# Reading a nanobody interface on a plant RRM domain

The surface this nanobody covers is formed by parts of two helices and a neighbouring stretch of strand and loop. It displays leucine, proline and aromatic side chains, bordered by polar groups that include a glutamine and an aspartate. It belongs to an RRM domain-containing protein from flowering plants (Mesangiospermae). All structures and outcomes here come from computation, not from experiment.

Target sequence: MLSGDVPPNQTIYIKNLNEKVEKDEVKRSLYALFSQYGRILDVVTLKTAKLRGQAWVVFSEVTIASNAVRSMQNFPFYDKPMRIQFAKTKSDCLAKAEGTFVPNEKKKK

Starting nanobody: QVQLQESGGGLEQAGDSLRLSCAASGLTGGNYILGWFRQAPGKEREFVAYIVWVIDNKYYTNSVKGRFTISRDNAKNTVYLQMNSLKPEDTAVYYCARLVRYDNVESPGNYDYWGQGTQVTVSS

This is the structural model for those sequences.
Amino acid sequence: MLSGDVPPNQTIYIKNLNEKVEKDEVKRSLYALFSQYGRILDVVTLKTAKLRGQAWVVFSEVTIASNAVRSMQNFPFYDKPMRIQFAKTKSDCLAKAEGTFVPNEKKKK
Amino acid sequence: QVQLQESGGGLEQAGDSLRLSCAASGLTGGNYILGWFRQAPGKEREFVAYIVWVIDNKYYTNSVKGRFTISRDNAKNTVYLQMNSLKPEDTAVYYCARLVRYDNVESPGNYDYWGQGTQVTVSS
Repeated sequence: MLSGDVPPNQTIYIKNLNEKVEKDEVKRSLYALFSQYGRILDVVTLKTAKLRGQAWVVFSEVTIASNAVRSMQNFPFYDKPMRIQFAKTKSDCLAKAEGTFVPNEKKKK
Repeated sequence: QVQLQESGGGLEQAGDSLRLSCAASGLTGGNYILGWFRQAPGKEREFVAYIVWVIDNKYYTNSVKGRFTISRDNAKNTVYLQMNSLKPEDTAVYYCARLVRYDNVESPGNYDYWGQGTQVTVSS
């Protein structure tokens, strides 16, 4: 099945992460857990307080990402089930990592 | 093939310590979550603790927090349950098993490859 309304792509979006866990520990642990599915290009966490509990994992191939979404759904990550779906766009995660995120549907002039 | 074998049970006095072992074979790679359950006579199997192997993340039921510690030894493919400050209510057969469905981590029905169990008896 496709996760949510977003078609499969190389980037997965993870929410419901335990906000009491340090960001660096979350990144290392996500890298450790998800690398079993294949090559990871990047793991991104957000700096803003309102977007805590979220992360993105960028895989080298879409099929790797698809397997990861299916296999790790609800995985008990630091006592909280991960909620995983495909990311809307790769650029959204880059903008959020830099602290400059503007949702595509809400861009203004 | 996956096989889990518990050992280390025995008779202890309240306040004493005991370490259980769960030797795993046939587990290769990946995201293993191994859990300990216990079953007292006439009761349902009750969740005790689990460990997420790859990241060494641990979770305990409330009644054992602070007294029990779950751990692993990668070289021996073994999970341990260190039980300190034992109480008579800890008396049970202890089982290890692998979590396979994540929708309820405390439900025995979501685990497979159950071991044969090891008896722990705590006298007052």

Residues are numbered sequentially along each chain, without an antibody numbering scheme. The binder's CDR1 reaches target Gln36, Met72, Phe75 and Pro76. Its CDR2 spans the target's helix at Ser29, Ala32 and Leu33 and the segment from Phe75 to Asp79, while CDR3 covers target Asn74 to Pro76.

Each candidate mutates the current lead and is compared with it, beginning with the starting nanobody.

## 1. N31I and I55K

With N31I in CDR1 and I55K in CDR2, predicted affinity falls sharply. In the lead, binder Asn31 hydrogen-bonds to target Gln36, and binder Ile55 nestles against target Ser29, Leu33, Phe77 and Tyr78. The candidate cannot be placed reliably. Losing a polar partner or burying a charge could each be responsible.

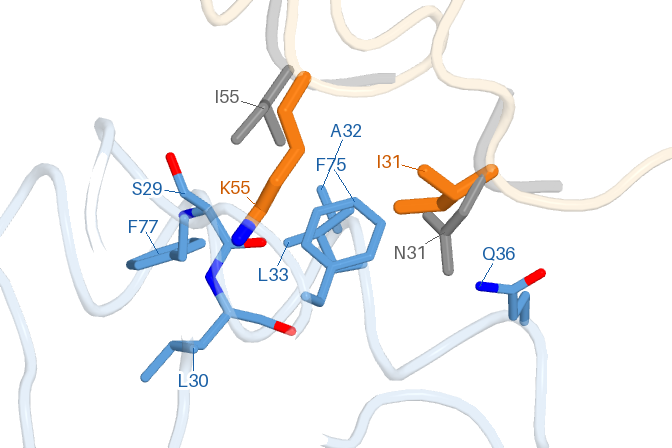
N31I and I55K laid onto the earlier pose near target Leu33, Gln36 and Phe77, with old side chains gray, new ones orange and target residues blue. Each close-up shows one of several predicted models, with close polar atoms joined by dashes; the discussion ignores those that don't recur across predictions.

## 2. V54L and N57Q

The CDR2 pair V54L and N57Q comes out ahead in the prediction. Binder Leu54 rests on target Ala32 and Leu33, as valine did. Binder Gln57 keeps asparagine's contact with target Tyr78, including the backbone hydrogen bond, and adds a hydrogen bond to target Asp79. Longer side chains of similar chemistry may fit better, though neither can be credited alone. This candidate becomes the current lead.

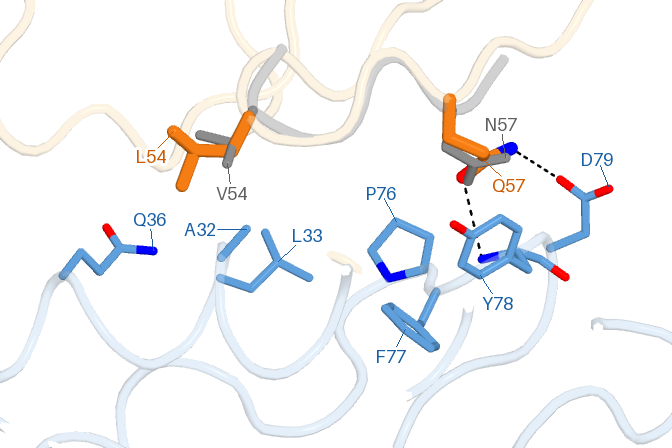
V54L and N57Q with target Ala32, Leu33, Tyr78 and Asp79.

## 3. G30E and I55K

Combining G30E in CDR1 with I55K is predicted to be very harmful. Binder Gly30 has no stable contact to lose, whereas Ile55 occupies a largely nonpolar site. No dependable complex emerges. Lysine at 55 is again a suspect, although glutamate could also disturb CDR1.

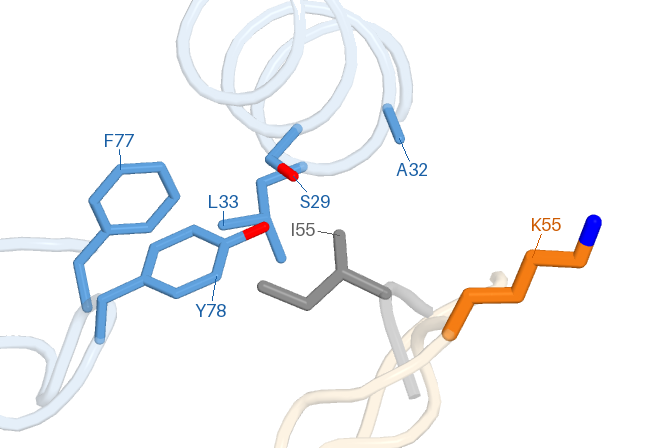
I55K laid onto the earlier pose, near target Leu33, Phe77 and Tyr78.

## 4. Y102N

Y102N, in CDR3, comes out far behind in the prediction. Binder Tyr102 lies across target Asn74, Phe75 and Pro76, and with asparagine the binding geometry becomes uncertain. A small amide probably cannot replace the ring's broad surface.

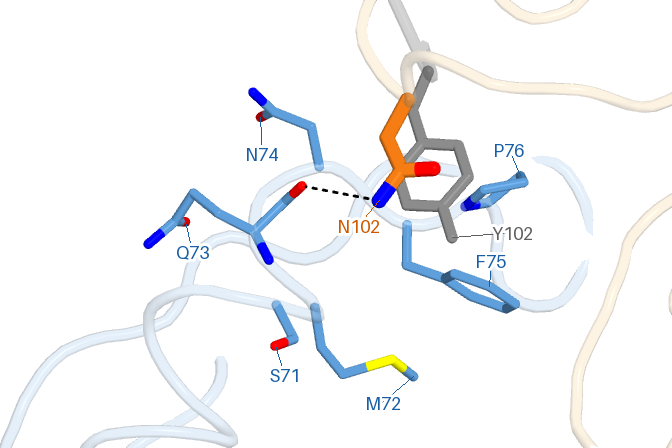
Y102N beside target Asn74, Phe75 and Pro76.

## 5. Y59T

Predicted affinity rises with Y59T in CDR2. Binder Tyr59 merely leans on target Asp79, while threonine both touches it and forms a hydrogen bond. Binder Gln57 gives up its own bond to that aspartate, so the short hydroxyl side chain may be the better-placed partner. Y59T joins V54L and N57Q in the current lead.

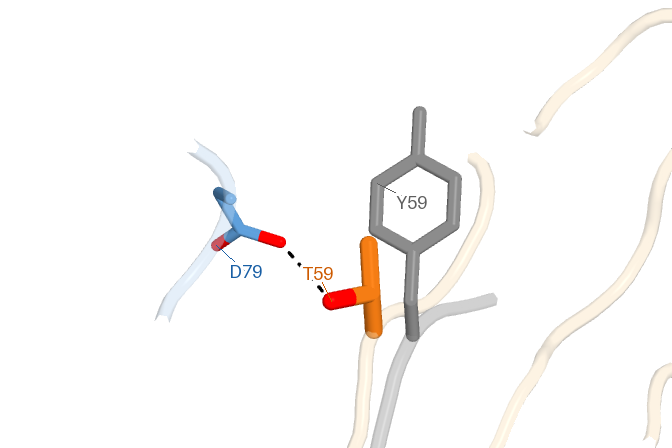
Y59T beside target Asp79.

## 6. V52F and I55M

Together, V52F and I55M in CDR2 lower predicted affinity steeply. In the lead, binder Val52 touches target Phe75, and binder Ile55 spans target Leu33 and Phe77. Both replacements are hydrophobic, yet no trustworthy pose results. Shape probably matters at one or both positions.

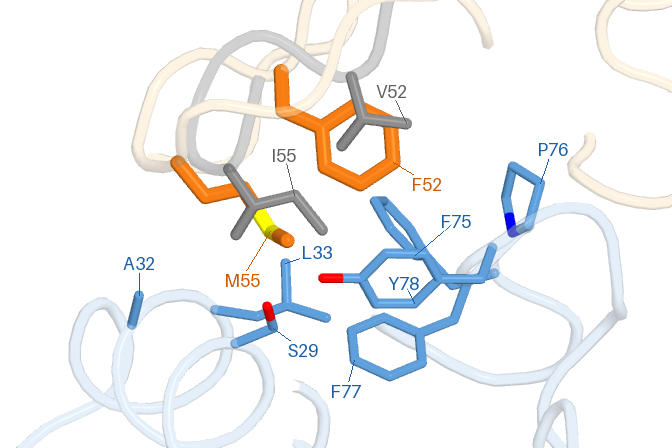
V52F and I55M near target Leu33, Phe75 and Phe77.

## 7. T59R

T59R is predicted to be strongly harmful. Arginine replaces threonine's hydrogen bond with a salt bridge to target Asp79. Elsewhere, binder Asn31 leaves target Gln36 and touches Phe75, and binder Gln57 gains a bond to the target's Pro76 backbone. Accommodating the long side chain may shift the nanobody, at a cost the salt bridge does not repay.

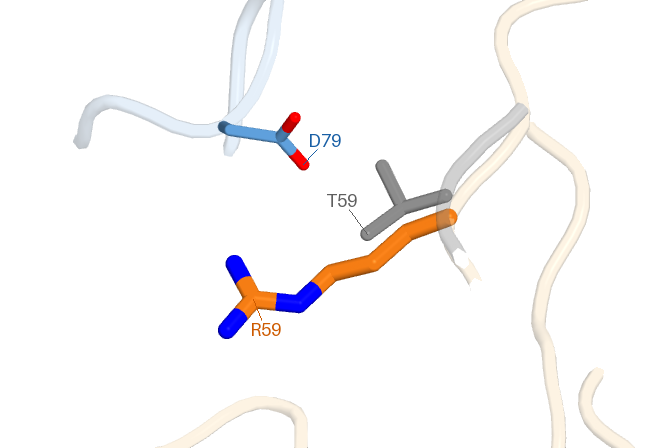
T59R beside target Asp79.

## 8. Y102P

With Y102P, the candidate lands well behind the current lead in the prediction. Proline still meets target Asn74 and Phe75 but misses Pro76, and binder Ile55 loses target Leu33. Reduced coverage is a likely cause, perhaps compounded by proline's constraint on the CDR3 backbone.

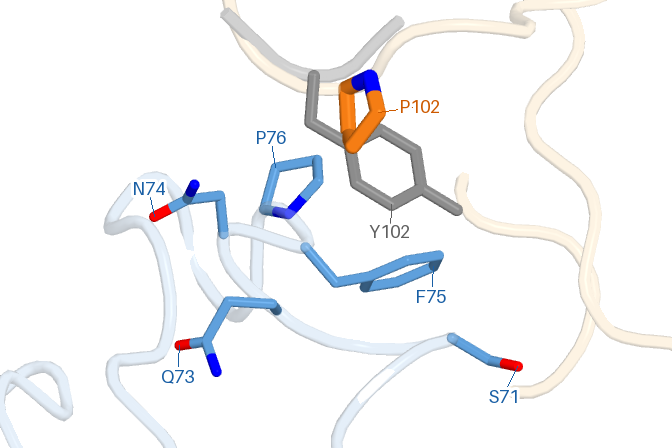
Y102P beside target Asn74, Phe75 and Pro76.

## 9. I33T and Y50W

Pairing I33T in CDR1 with Y50W in CDR2 brings a large fall in predicted affinity. In the lead, binder Ile33 sits against target Phe75 and Pro76, while binder Tyr50 only grazes target Pro76 and Asp79. The candidate has no reliable placement. Lost nonpolar surface at 33 and crowding at 50 are both plausible.

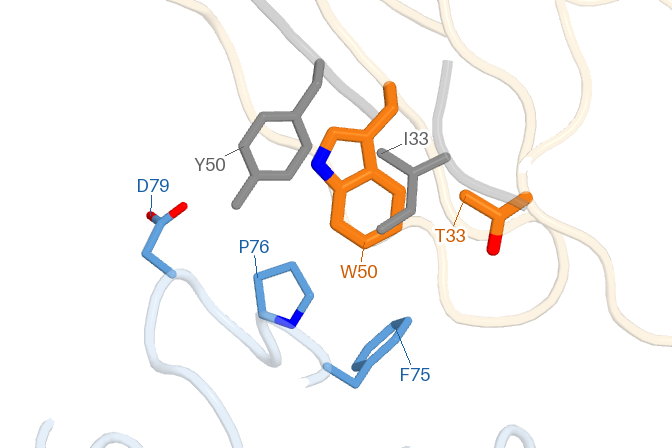
I33T and Y50W near target Phe75, Pro76 and Asp79.

## 10. Q57Y and Y102I

Q57Y with Y102I comes out far behind in the prediction. The mutations remove the binder amide that bonds to the target's Tyr78 backbone and the binder ring that covers target Asn74 to Pro76. The resulting complex is too uncertain to read, and the two effects cannot be separated.

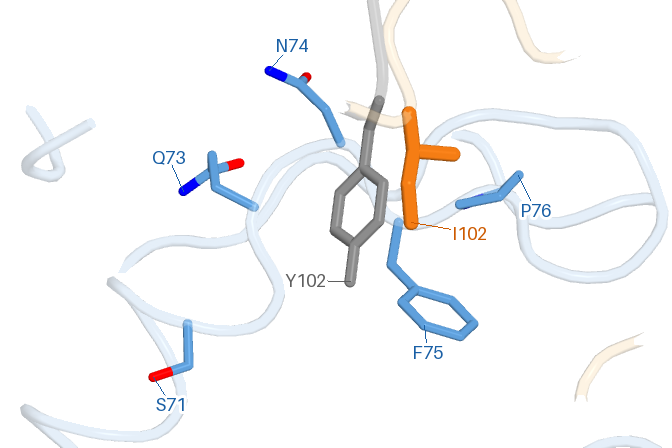
Y102I laid onto the earlier pose, near target Asn74, Phe75 and Pro76.

## 11. L54W

Predicted affinity drops heavily with L54W. Binder Leu54 lies against target Ala32 and Leu33, and tryptophan yields no convincing arrangement. Since valine and leucine both fit, the indole is probably too bulky for this spot on the helix.

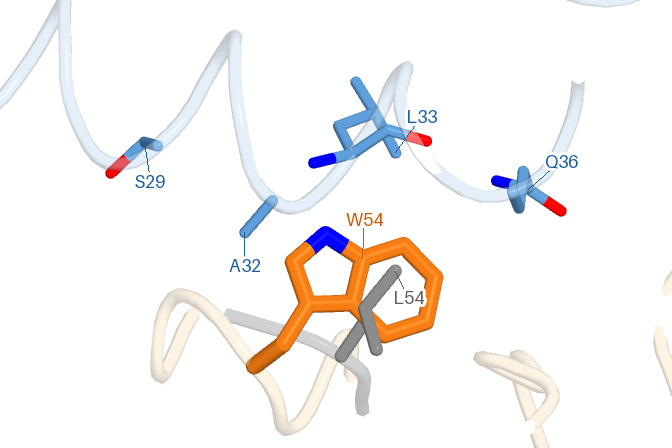
L54W beside target Ala32 and Leu33.

## 12. N31S and Y50R

N31S and Y50R together are predicted to be harmless, with no clear gain. Like asparagine, binder Ser31 hydrogen-bonds to target Gln36, and it adds a backbone-mediated bond. Binder Arg50 replaces tyrosine's glancing contact with a salt bridge to target Asp79. The cost of stripping water from these groups may offset the new bonds, or the mutations may cancel. Neither is carried forward.

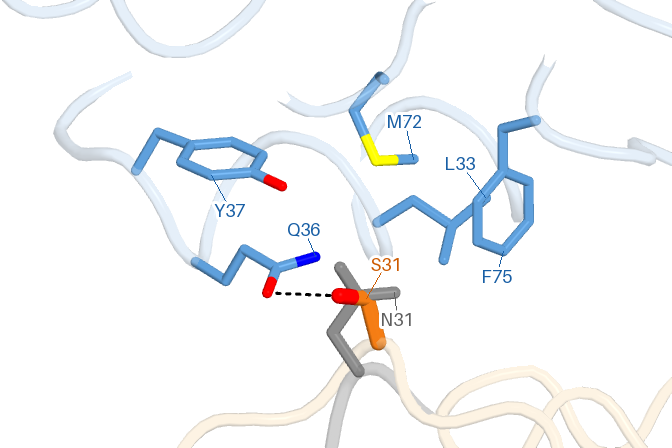
N31S near target Gln36, Tyr37 and Met72.

## 13. N31P

N31P is predicted to do substantial harm. Proline touches target Leu33, Gln36, Tyr37, Met72 and Phe75, but lacks asparagine's hydrogen bond to Gln36. CDR2 also resettles: binder Leu54 trades target Leu33 for Gln36, binder Gln57 gains contacts with target Pro76 and Phe77, and binder Thr59 sits less snugly against target Asp79. Broader contact apparently cannot compensate for the lost bond and altered fit.

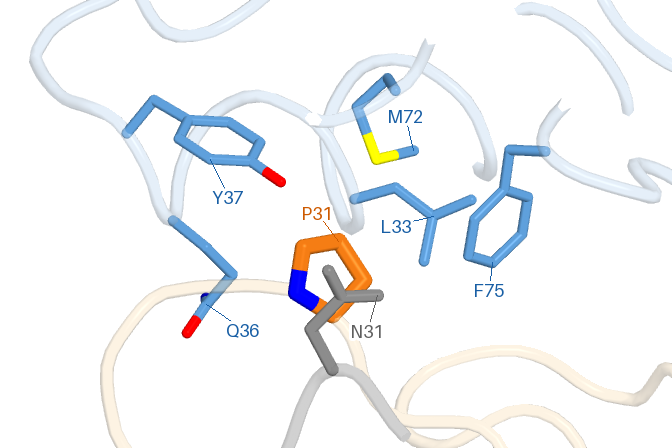
N31P among target Leu33, Gln36, Tyr37, Met72 and Phe75.

## 14. T59V

T59V comes out behind in the prediction. Valine is nearly threonine's shape and still touches target Asp79, but has a methyl in place of the hydroxyl and makes no hydrogen bond. This close comparison suggests that the bond itself contributes.

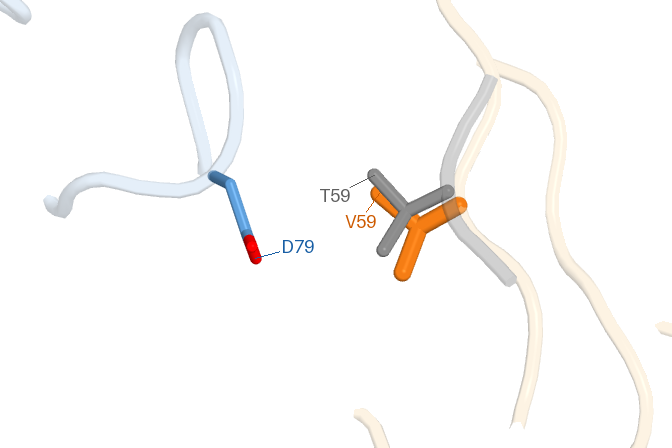
T59V beside target Asp79.

## 15. T59H

With T59H, predicted affinity is essentially unchanged. Histidine hydrogen-bonds to target Asp79 as threonine does, and binder Gln57 regains its bond to that residue. The position thus seems to accept different hydrogen-bonding partners of modest length. The current lead keeps Thr59.

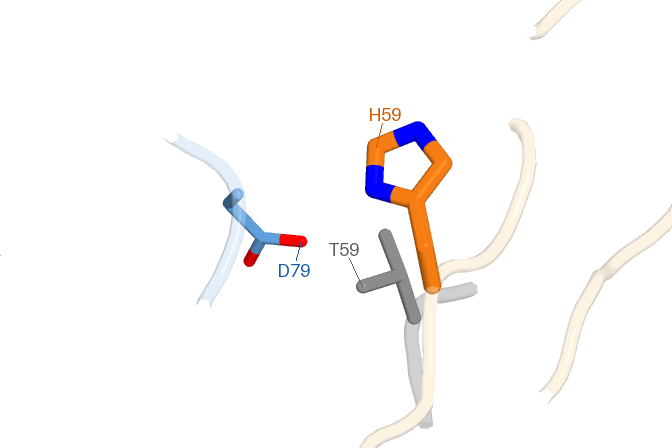
T59H beside target Asp79.

## 16. Y102I

On its own, Y102I is predicted to be very harmful. Isoleucine retains target Asn74 and Phe75 but, like proline, misses Pro76. Binder Asn31 also loses its hydrogen bond to target Gln36 and gains contact with Phe75. Hydrophobicity alone seems insufficient without tyrosine's reach, and this mutation could account for the result of candidate 10.

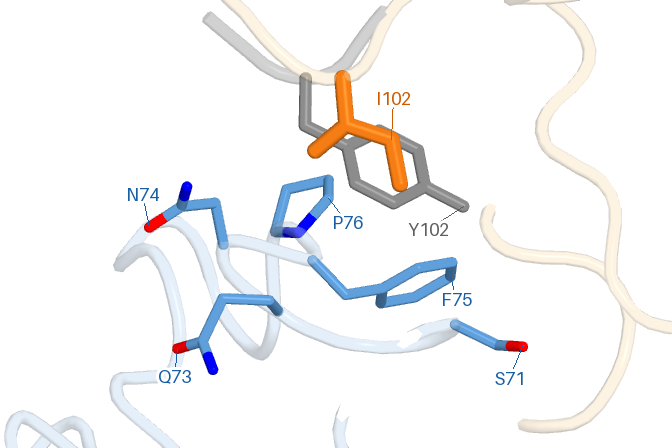
Y102I beside target Asn74, Phe75 and Pro76.

## 17. I55S

I55S sends predicted affinity steeply down. Binder Ile55 links target Ser29 and Leu33 on the helix with Phe77 and Tyr78, and the serine version finds no well-defined position. A small polar side chain probably leaves this hydrophobic space unfilled.

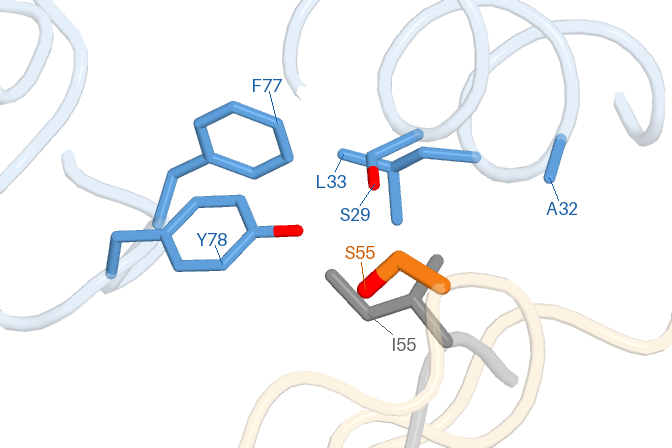
I55S near target Ser29, Leu33, Phe77 and Tyr78.

## 18. I33G

The I33G candidate trails far behind in the prediction. Glycine removes the binder side chain that meets target Phe75 and Pro76, and the complex can no longer be modelled with confidence. Lost packing is a likely reason, and a more flexible CDR1 may add to it.

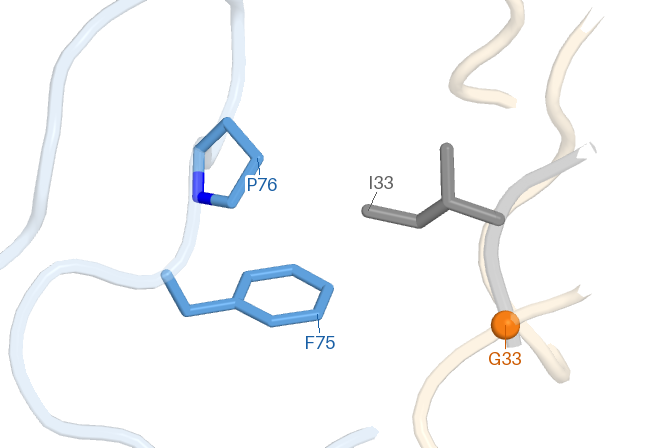
I33G near target Phe75 and Pro76.

## 19. I55F

For I55F, predicted affinity falls a long way. Phenylalanine keeps isoleucine's contacts with target Ser29, Leu33 and Phe77 but loses Tyr78. That difference only partly explains so large an effect; a flat ring may suit the site less well than a branched chain.

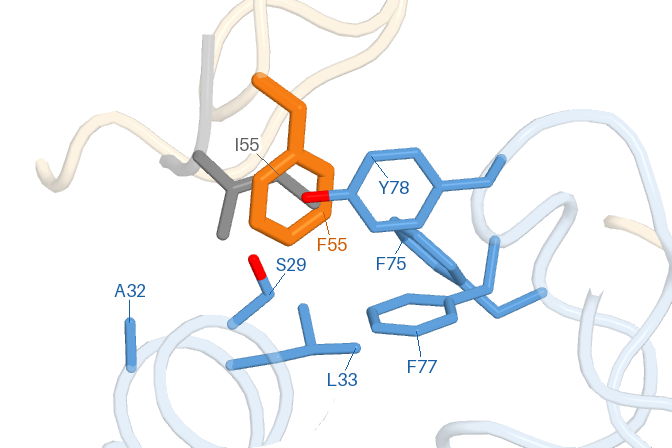
I55F among target Ser29, Leu33, Phe77 and Tyr78.

## The resulting design

The best design overall is candidate 5, carrying V54L, N57Q and Y59T, all in CDR2. It comes out far ahead of the starting nanobody in the prediction, although confidence in its modelled interface is only moderate.

Final nanobody: QVQLQESGGGLEQAGDSLRLSCAASGLTGGNYILGWFRQAPGKEREFVAYIVWLIDQKTYTNSVKGRFTISRDNAKNTVYLQMNSLKPEDTAVYYCARLVRYDNVESPGNYDYWGQGTQVTVSS

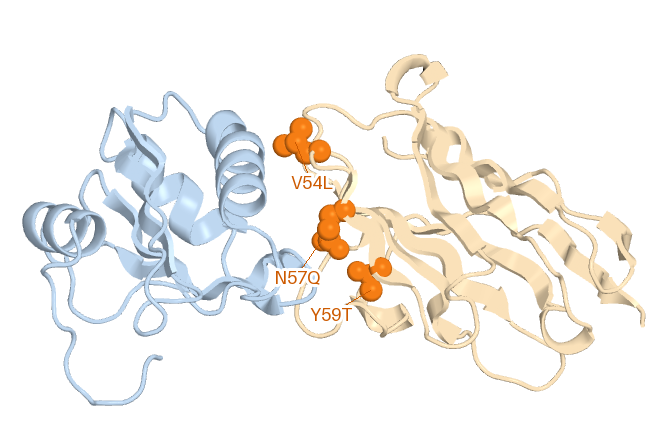
The whole final complex, with the target pale blue, the binder pale orange and side chains that differ from the start as orange spheres.

## What this target wants from a binder

The predictions favor closely fitted cover over the target's nonpolar centre. Binder position 55 does best with isoleucine between target Leu33, Phe77 and Tyr78. Target Phe75 and Pro76 favor isoleucine at binder position 33 and tyrosine's broad ring at 102. Binder Val52 and Val105 complete this cover, though neither is tested alone. At 54, a medium aliphatic side chain such as leucine suits target Ala32 and Leu33.

Around the edge, the predictions favor well-placed hydrogen bonds. These come from a small polar residue at binder position 31 for target Gln36, an amide at 57 for the target's Tyr78 backbone, and threonine or histidine at 59 for target Asp79.

The changes to avoid, by these predictions, are shrinking the side chains at 33, 55 or 102, placing large rings at 54 or 55, and putting proline at 31 or 102. Lysine at 55 is suspect, though seen only in pairs. At 59, valine forfeits the hydrogen bond, and arginine lowers predicted affinity despite its salt bridge. An added contact appears worthwhile only when the rest of the interface keeps its fit.